Scientist: The target is a DUF2141 domain-containing protein from Bacteroidales, possibly just one domain of it. Its site combines strands, loops and a little helix, and the binder is a 66-residue minibinder with three helices.

Target sequence: MKTLRMIGLFAALGLSVSLYGQSADVTVVVKGVREAKGKVMVAAGDKAKPQEMIGEMVAVTSTGDVVCVLKNVPVGKTNIYVYQDLNENFQLDMDEQHIPIEPCNTKEKVTIKDGENKFEIKLINVKEMMEKR

Starting binder: QRLTEEEAFRLLSELAEGYRREAKNNPALRKEYQRRQAEIIKALGKSFPPEIIKLSFALYPDPGEQ

Folding the sequences together gives this model.
Amino acid sequence: MKTLRMIGLFAALGLSVSLYGQSADVTVVVKGVREAKGKVMVAAGDKAKPQEMIGEMVAVTSTGDVVCVLKNVPVGKTNIYVYQDLNENFQLDMDEQHIPIEPCNTKEKVTIKDGENKFEIKLINVKEMMEKR
Amino acid sequence: QRLTEEEAFRLLSELAEGYRREAKNNPALRKEYQRRQAEIIKALGKSFPPEIIKLSFALYPDPGEQ
């Protein structure tokens, strides 16, 4: 009875293979859309490592709320970045002082869980806020 | 189109890395990096896969950048 531990070895190998990481879908409700124009651009991750991010875009056909679903976002802590690309040039446009001129916002250090994830992010106009209107 | 999706992804990834390395200490370079990003995207044309969308965030400002 000194010979058969092979069954335990196969079970351990099977368990090891199942741990490549978890991901979940993330619903982002982008609020405060003022213009039915361009696309809402959304990404989850760390913009210092943009190749590792999950990104999506949604055409803006009405004002108010735009819903975007990010697929297969890694479970754990992340940031969510949003902007409205009004002229469809695929970048957040800025003025000469590097201040965003397109609506944008960020929700930092959110936690993505296995299961349902839903976040609300209100677009802001940074220049308007700086001008104290 | 003058670039493939694979070429654009590589160029945008390299641009993002260069921006992260240099822009911390020189905000004036941000405009140059934005210009280069726009040129790569324009050269790709109208085909915009999800991998390109995420790379557009490389130049997204941090709080406190000027």

What evidence is there on its mutants?

Colleague: All structures and effects on binding are computed, with nothing measured experimentally. Each mutant is built on the best design so far, the template, and compared with it.

Scientist: What do A38G in helix 2 and S47E in the following loop do together?

Colleague: Predicted affinity is higher, and both enter the template. Position 38 only grazes target Q91 with or without its methyl group, and neither serine nor glutamate at 47 holds a lasting contact. Binder I41 gains packing on target Q91, while binder I53 and S56 lose contacts. This doesn't explain the gain, and neither mutation can take sole credit.

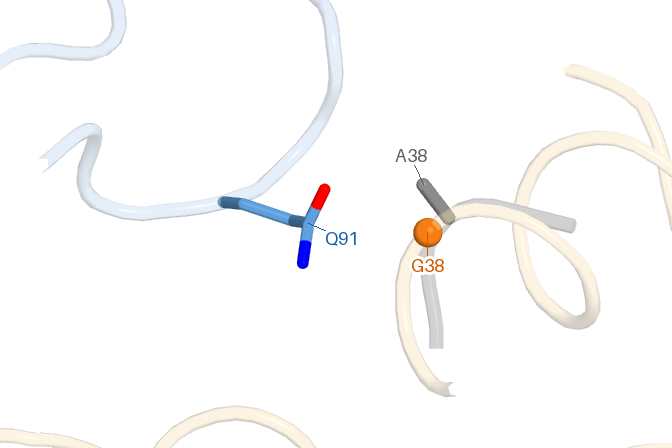
A38G is shown beside target Q91, with the old side chain gray, the new one orange and target residues blue. Here and below, any dashes link polar atoms that lie close in one sampled model; the discussion ignores those that don't recur across predictions.

Scientist: What about P49Y in that loop, with S56V in helix 3?

Colleague: That mutant is far inferior by the score. Tyrosine brushes target M57 and F90, where proline had no stable contact. Valine packs against target F90, whereas serine only skimmed it and Y83. Losing proline's rigidity or serine's small polar side chain may outweigh the added hydrophobic contact.

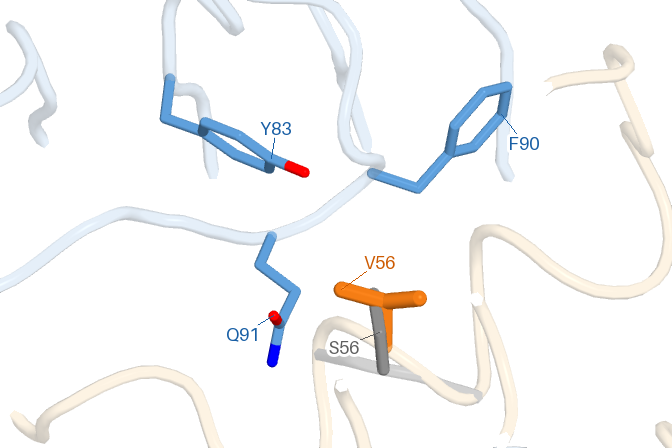
S56V is shown with target Y83, F90 and Q91.

Scientist: And K54E, in helix 3?

Colleague: It is expected to hurt badly. Lysine lies against target Q51 and M53 and hydrogen-bonds to the M53 backbone. The glutamate mutant cannot be placed reliably, perhaps because a shorter, negative side chain cannot donate a hydrogen bond to a backbone carbonyl.

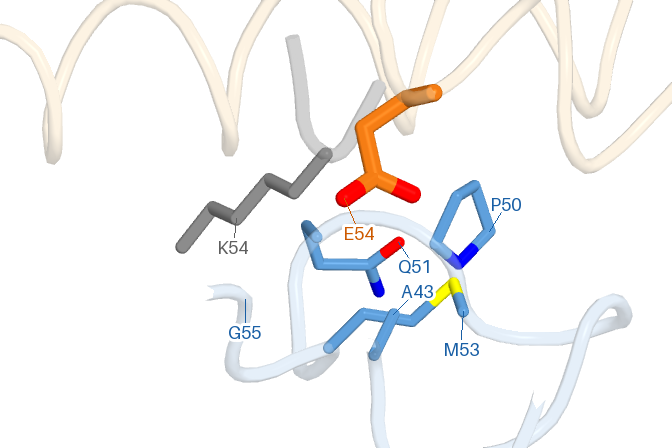
K54E is shown near target P50, Q51 and M53.

Scientist: How does S13V in helix 1 fare?

Colleague: It is superior by the score and joins the template. Serine hardly reaches target Q51 in the preceding design, while valine packs against it, plausibly filling the space better. Hydrogen bonds also appear from binder Y19 to target H98 and from binder S56 to target Y83, so the benefit may not be purely local.

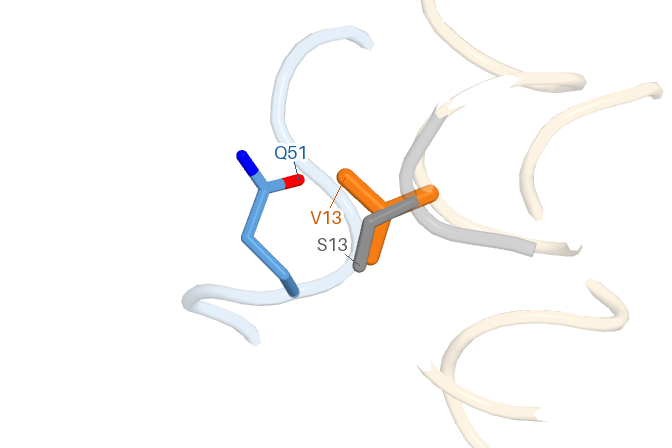
S13V is shown beside target Q51.

Scientist: What happens with F57V in helix 3?

Colleague: Predicted affinity is much lower. The phenylalanine ring rests on target M41, V42, A43, Y81 and Y83, a largely hydrophobic patch on the strands. Valine is probably too short to cover it, and the mutant has no dependable binding geometry.

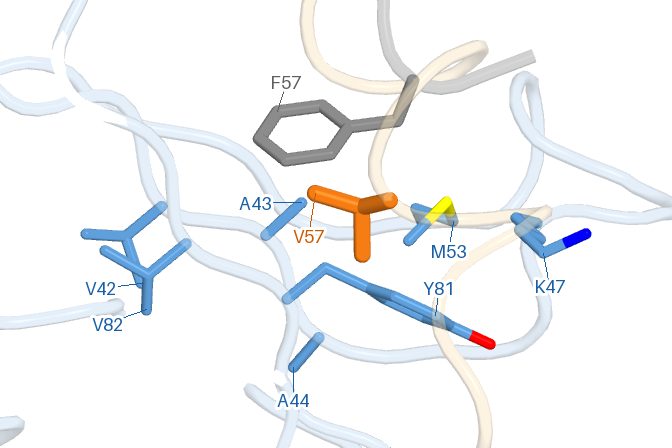
F57V is laid onto the earlier design's pose, near target V42, A43 and Y81.

Scientist: Suppose Y19S in helix 1 comes with Q37L in helix 2?

Colleague: The pair is expected to hurt greatly. Binder Y19 hydrogen-bonds to target H98, and binder Q37 both hydrogen-bonds to and lies against target Q91. Serine lacks tyrosine's reach and leucine lacks glutamine's amide, so either could be responsible. How this mutant sits is uncertain.

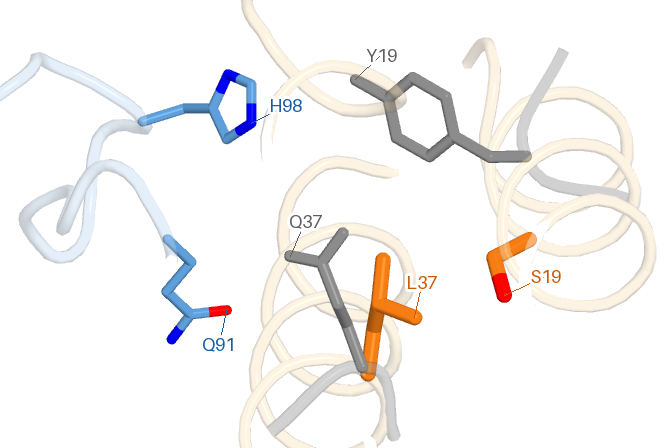
Q37L and Y19S are shown with target Q91 and H98.

Scientist: What does V13I do?

Colleague: It is inferior by the score, so valine stays. Both residues pack against target Q51, and binder K31 gains contact with target E96. Valine may simply be the better size, but the contacts don't account for the decline.

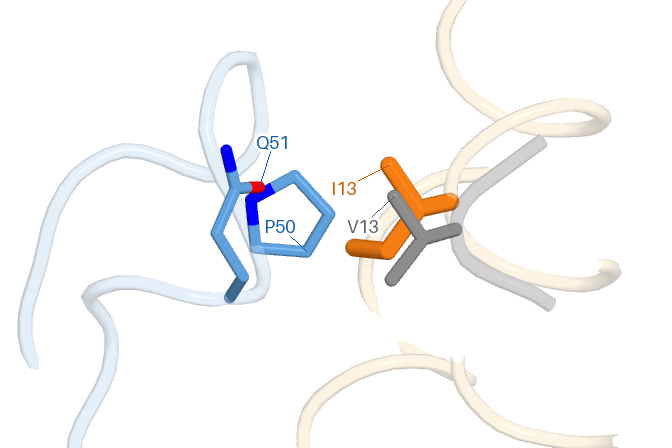
V13I is shown near target P50 and Q51.

Scientist: How about K54N together with P61I, in the loop after helix 3?

Colleague: Predicted affinity is far lower. In the template, lysine hydrogen-bonds to the backbones of target Q51 and M53, and proline nestles against target M94 and P100. The mutant's placement is unreliable. Asparagine may fall short of that backbone, consistent with K54E, though isoleucine could also loosen the binder's loop.

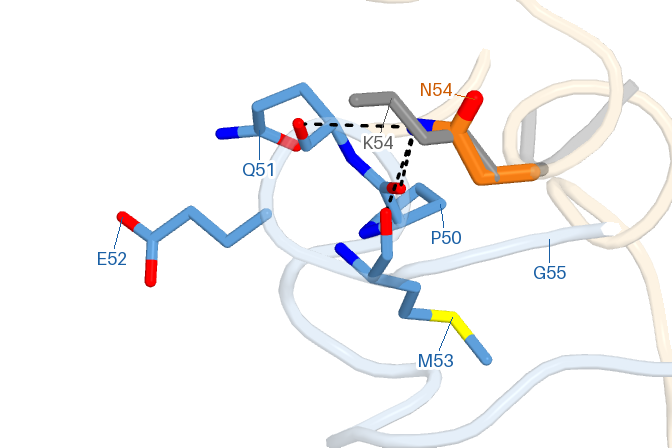
K54N is shown near target Q51, E52 and M53.

Scientist: And I53F in helix 3?

Colleague: Predicted affinity is about the same, and the template keeps isoleucine. It contacts target E56 and M57, and phenylalanine adds M41 and G55. However, binder S56 loses its hydrogen bond to target Y83, and binder Y60 its packing on target C104. The gains and losses may cancel.

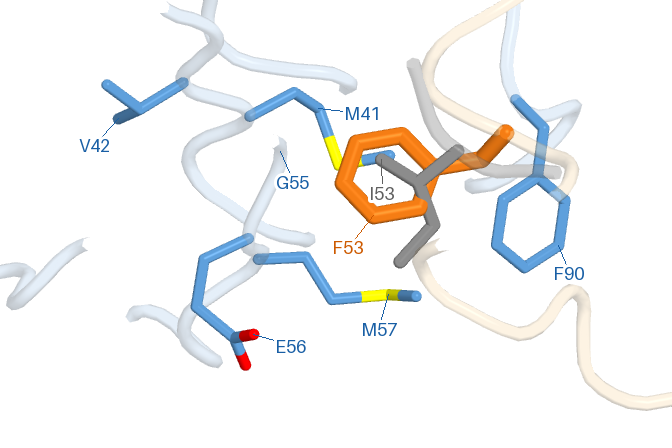
I53F is shown with target M41, G55, E56 and M57.

Scientist: What comes of A58E in the same helix?

Colleague: By the score, it is far inferior. Alanine's methyl group sits against target P50, and no trustworthy arrangement emerges with glutamate. A close nonpolar contact probably leaves little room for a longer, charged side chain that needs water around it.

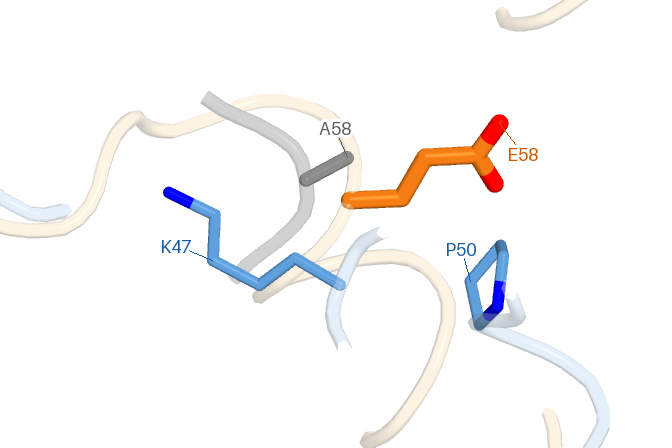
A58E is shown beside target K47 and P50.

Scientist: Back in helix 2, what does Q37Y do?

Colleague: It is expected to hurt severely. Glutamine packs and hydrogen-bonds with target Q91, while the mutant's contacts are uncertain. Tyrosine can form hydrogen bonds too, but its bulky ring likely puts the polar group in an unsuitable place.

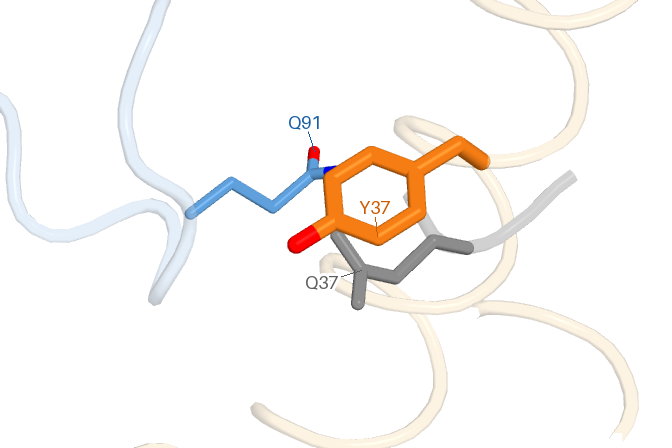
Q37Y is laid onto the earlier design's pose, beside target Q91.

Scientist: And Q37L on its own?

Colleague: Predicted affinity is again much lower, with no clear docking position. Leucine is close to glutamine in size, but its side chain cannot hydrogen-bond to target Q91. Together with Q37Y, this suggests that the amide and its geometry matter. It also means the earlier pairing with Y19S tells us little about binder Y19.

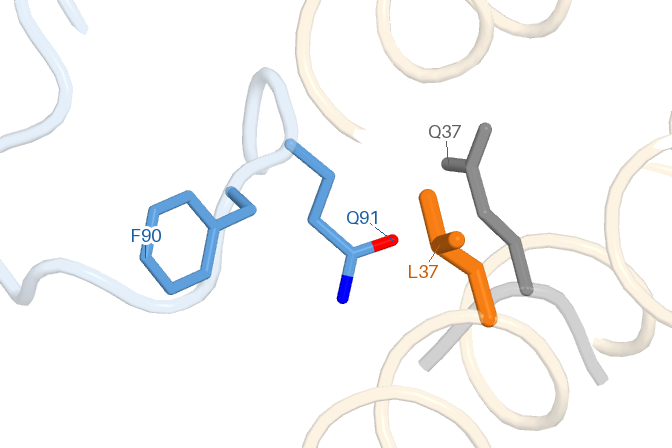
Q37L is shown with target F90 and Q91.

Scientist: What if Y19S is paired with F9N, also in helix 1?

Colleague: That combination is far inferior by the score. Binder F9 lightly touches target Q51, and binder Y19 bonds to target H98; where their replacements sit is unresolved. Removing two aromatic rings could cost contacts or disturb the binder's fold, and the two effects can't be separated.

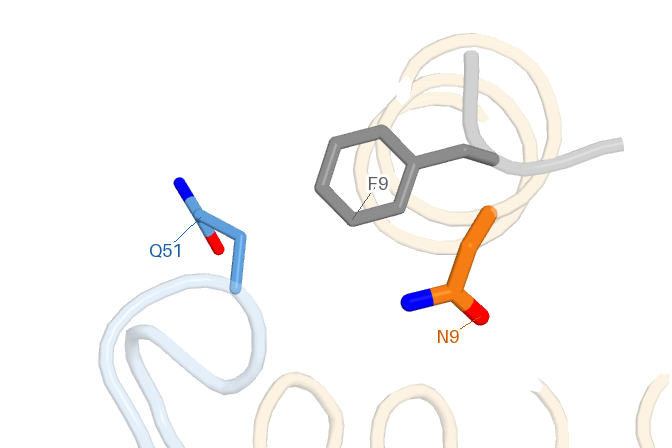
F9N is laid onto the earlier design's pose, near target Q51.

Scientist: How does the binder's P50N, at the start of helix 3, compare?

Colleague: It is expected to hurt. Proline skims target G55 and E56, whereas asparagine makes no persistent contact. The backbone hydrogen bond from binder L59 to target H98 also disappears, so proline may help position the helix.

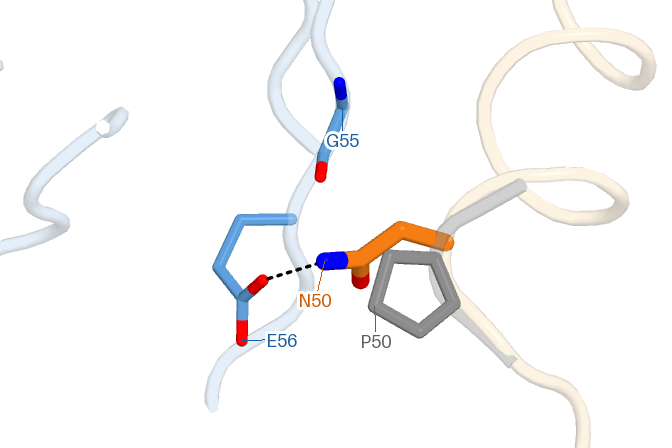
Binder P50N is shown near target G55 and E56.

Scientist: What about F48P, in the loop just before it?

Colleague: Predicted affinity is much higher, and this becomes the template. Both residues pack against target F90, but neighboring binder E47 now forms a salt bridge with target K39 and contacts target M57. Proline restricts the backbone and may hold the loop in a shape that presents the glutamate well, despite bringing it near the negative charge of target E88.

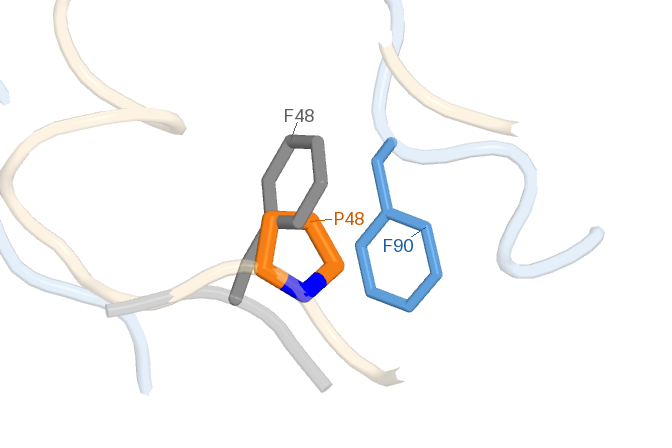
F48P is shown beside target F90.

Scientist: And E47F next door?

Colleague: It is far inferior by the score. Phenylalanine retains glutamate's packing on target M57 and F90 and removes the like-charge pairing with target E88, but gives up the salt bridge to target K39. Binder Q37 also loses its hold on target Q91. Those polar interactions appear to be worth more than a hydrophobic ring here.

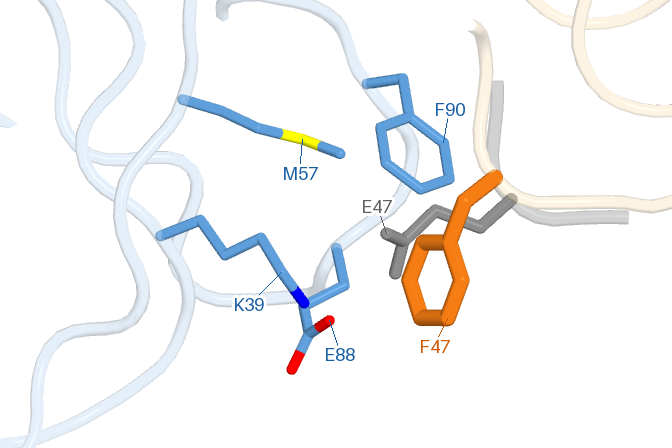
E47F is shown with target K39, M57, E88 and F90.

Scientist: Which design is best overall?

Colleague: The one carrying S13V, A38G, S47E and F48P. Its predicted affinity is far higher than the start's, and its interface is modelled with confidence.

Final binder: QRLTEEEAFRLLVELAEGYRREAKNNPALRKEYQRRQGEIIKALGKEPPPEIIKLSFALYPDPGEQ

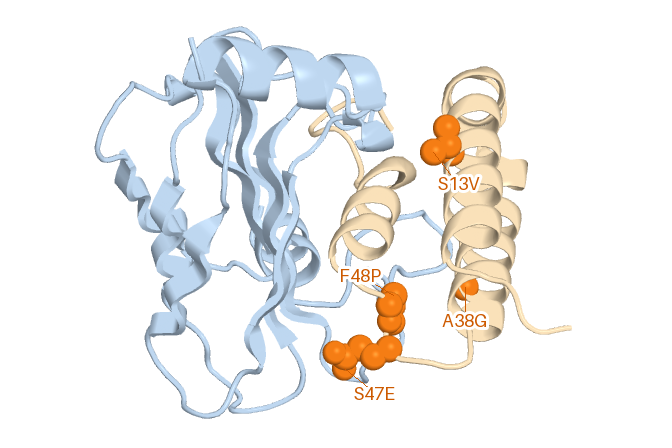
The whole final complex is shown with the target pale blue, the binder pale orange and side chains that differ from the start as orange spheres.

Scientist: So what does this target want from a binder?

Colleague: The predictions favor a large aromatic side chain at binder position 57 over the hydrophobic strands, a small one at 58 against target P50, and valine at 13 against target Q51. Around these they favor well-placed polar groups: lysine at 54 for the target backbone, glutamine at 37 for target Q91, and glutamate at 47 for target K39, with prolines at binder positions 48 and 50.

In the model, binder Y60 also packs and hydrogen-bonds extensively, including with target Y81 and T106 respectively, and binder D62 pairs with target K47, though no mutant tests either.

The predictions argue against shrinking binder residue 57, putting glutamate at 54 or 58, or trading the polar groups at 37 and 47 for hydrophobic bulk. Binder F9, Y19, P49, S56 and P61 are sensible to keep, though the evidence for them comes only from paired mutations.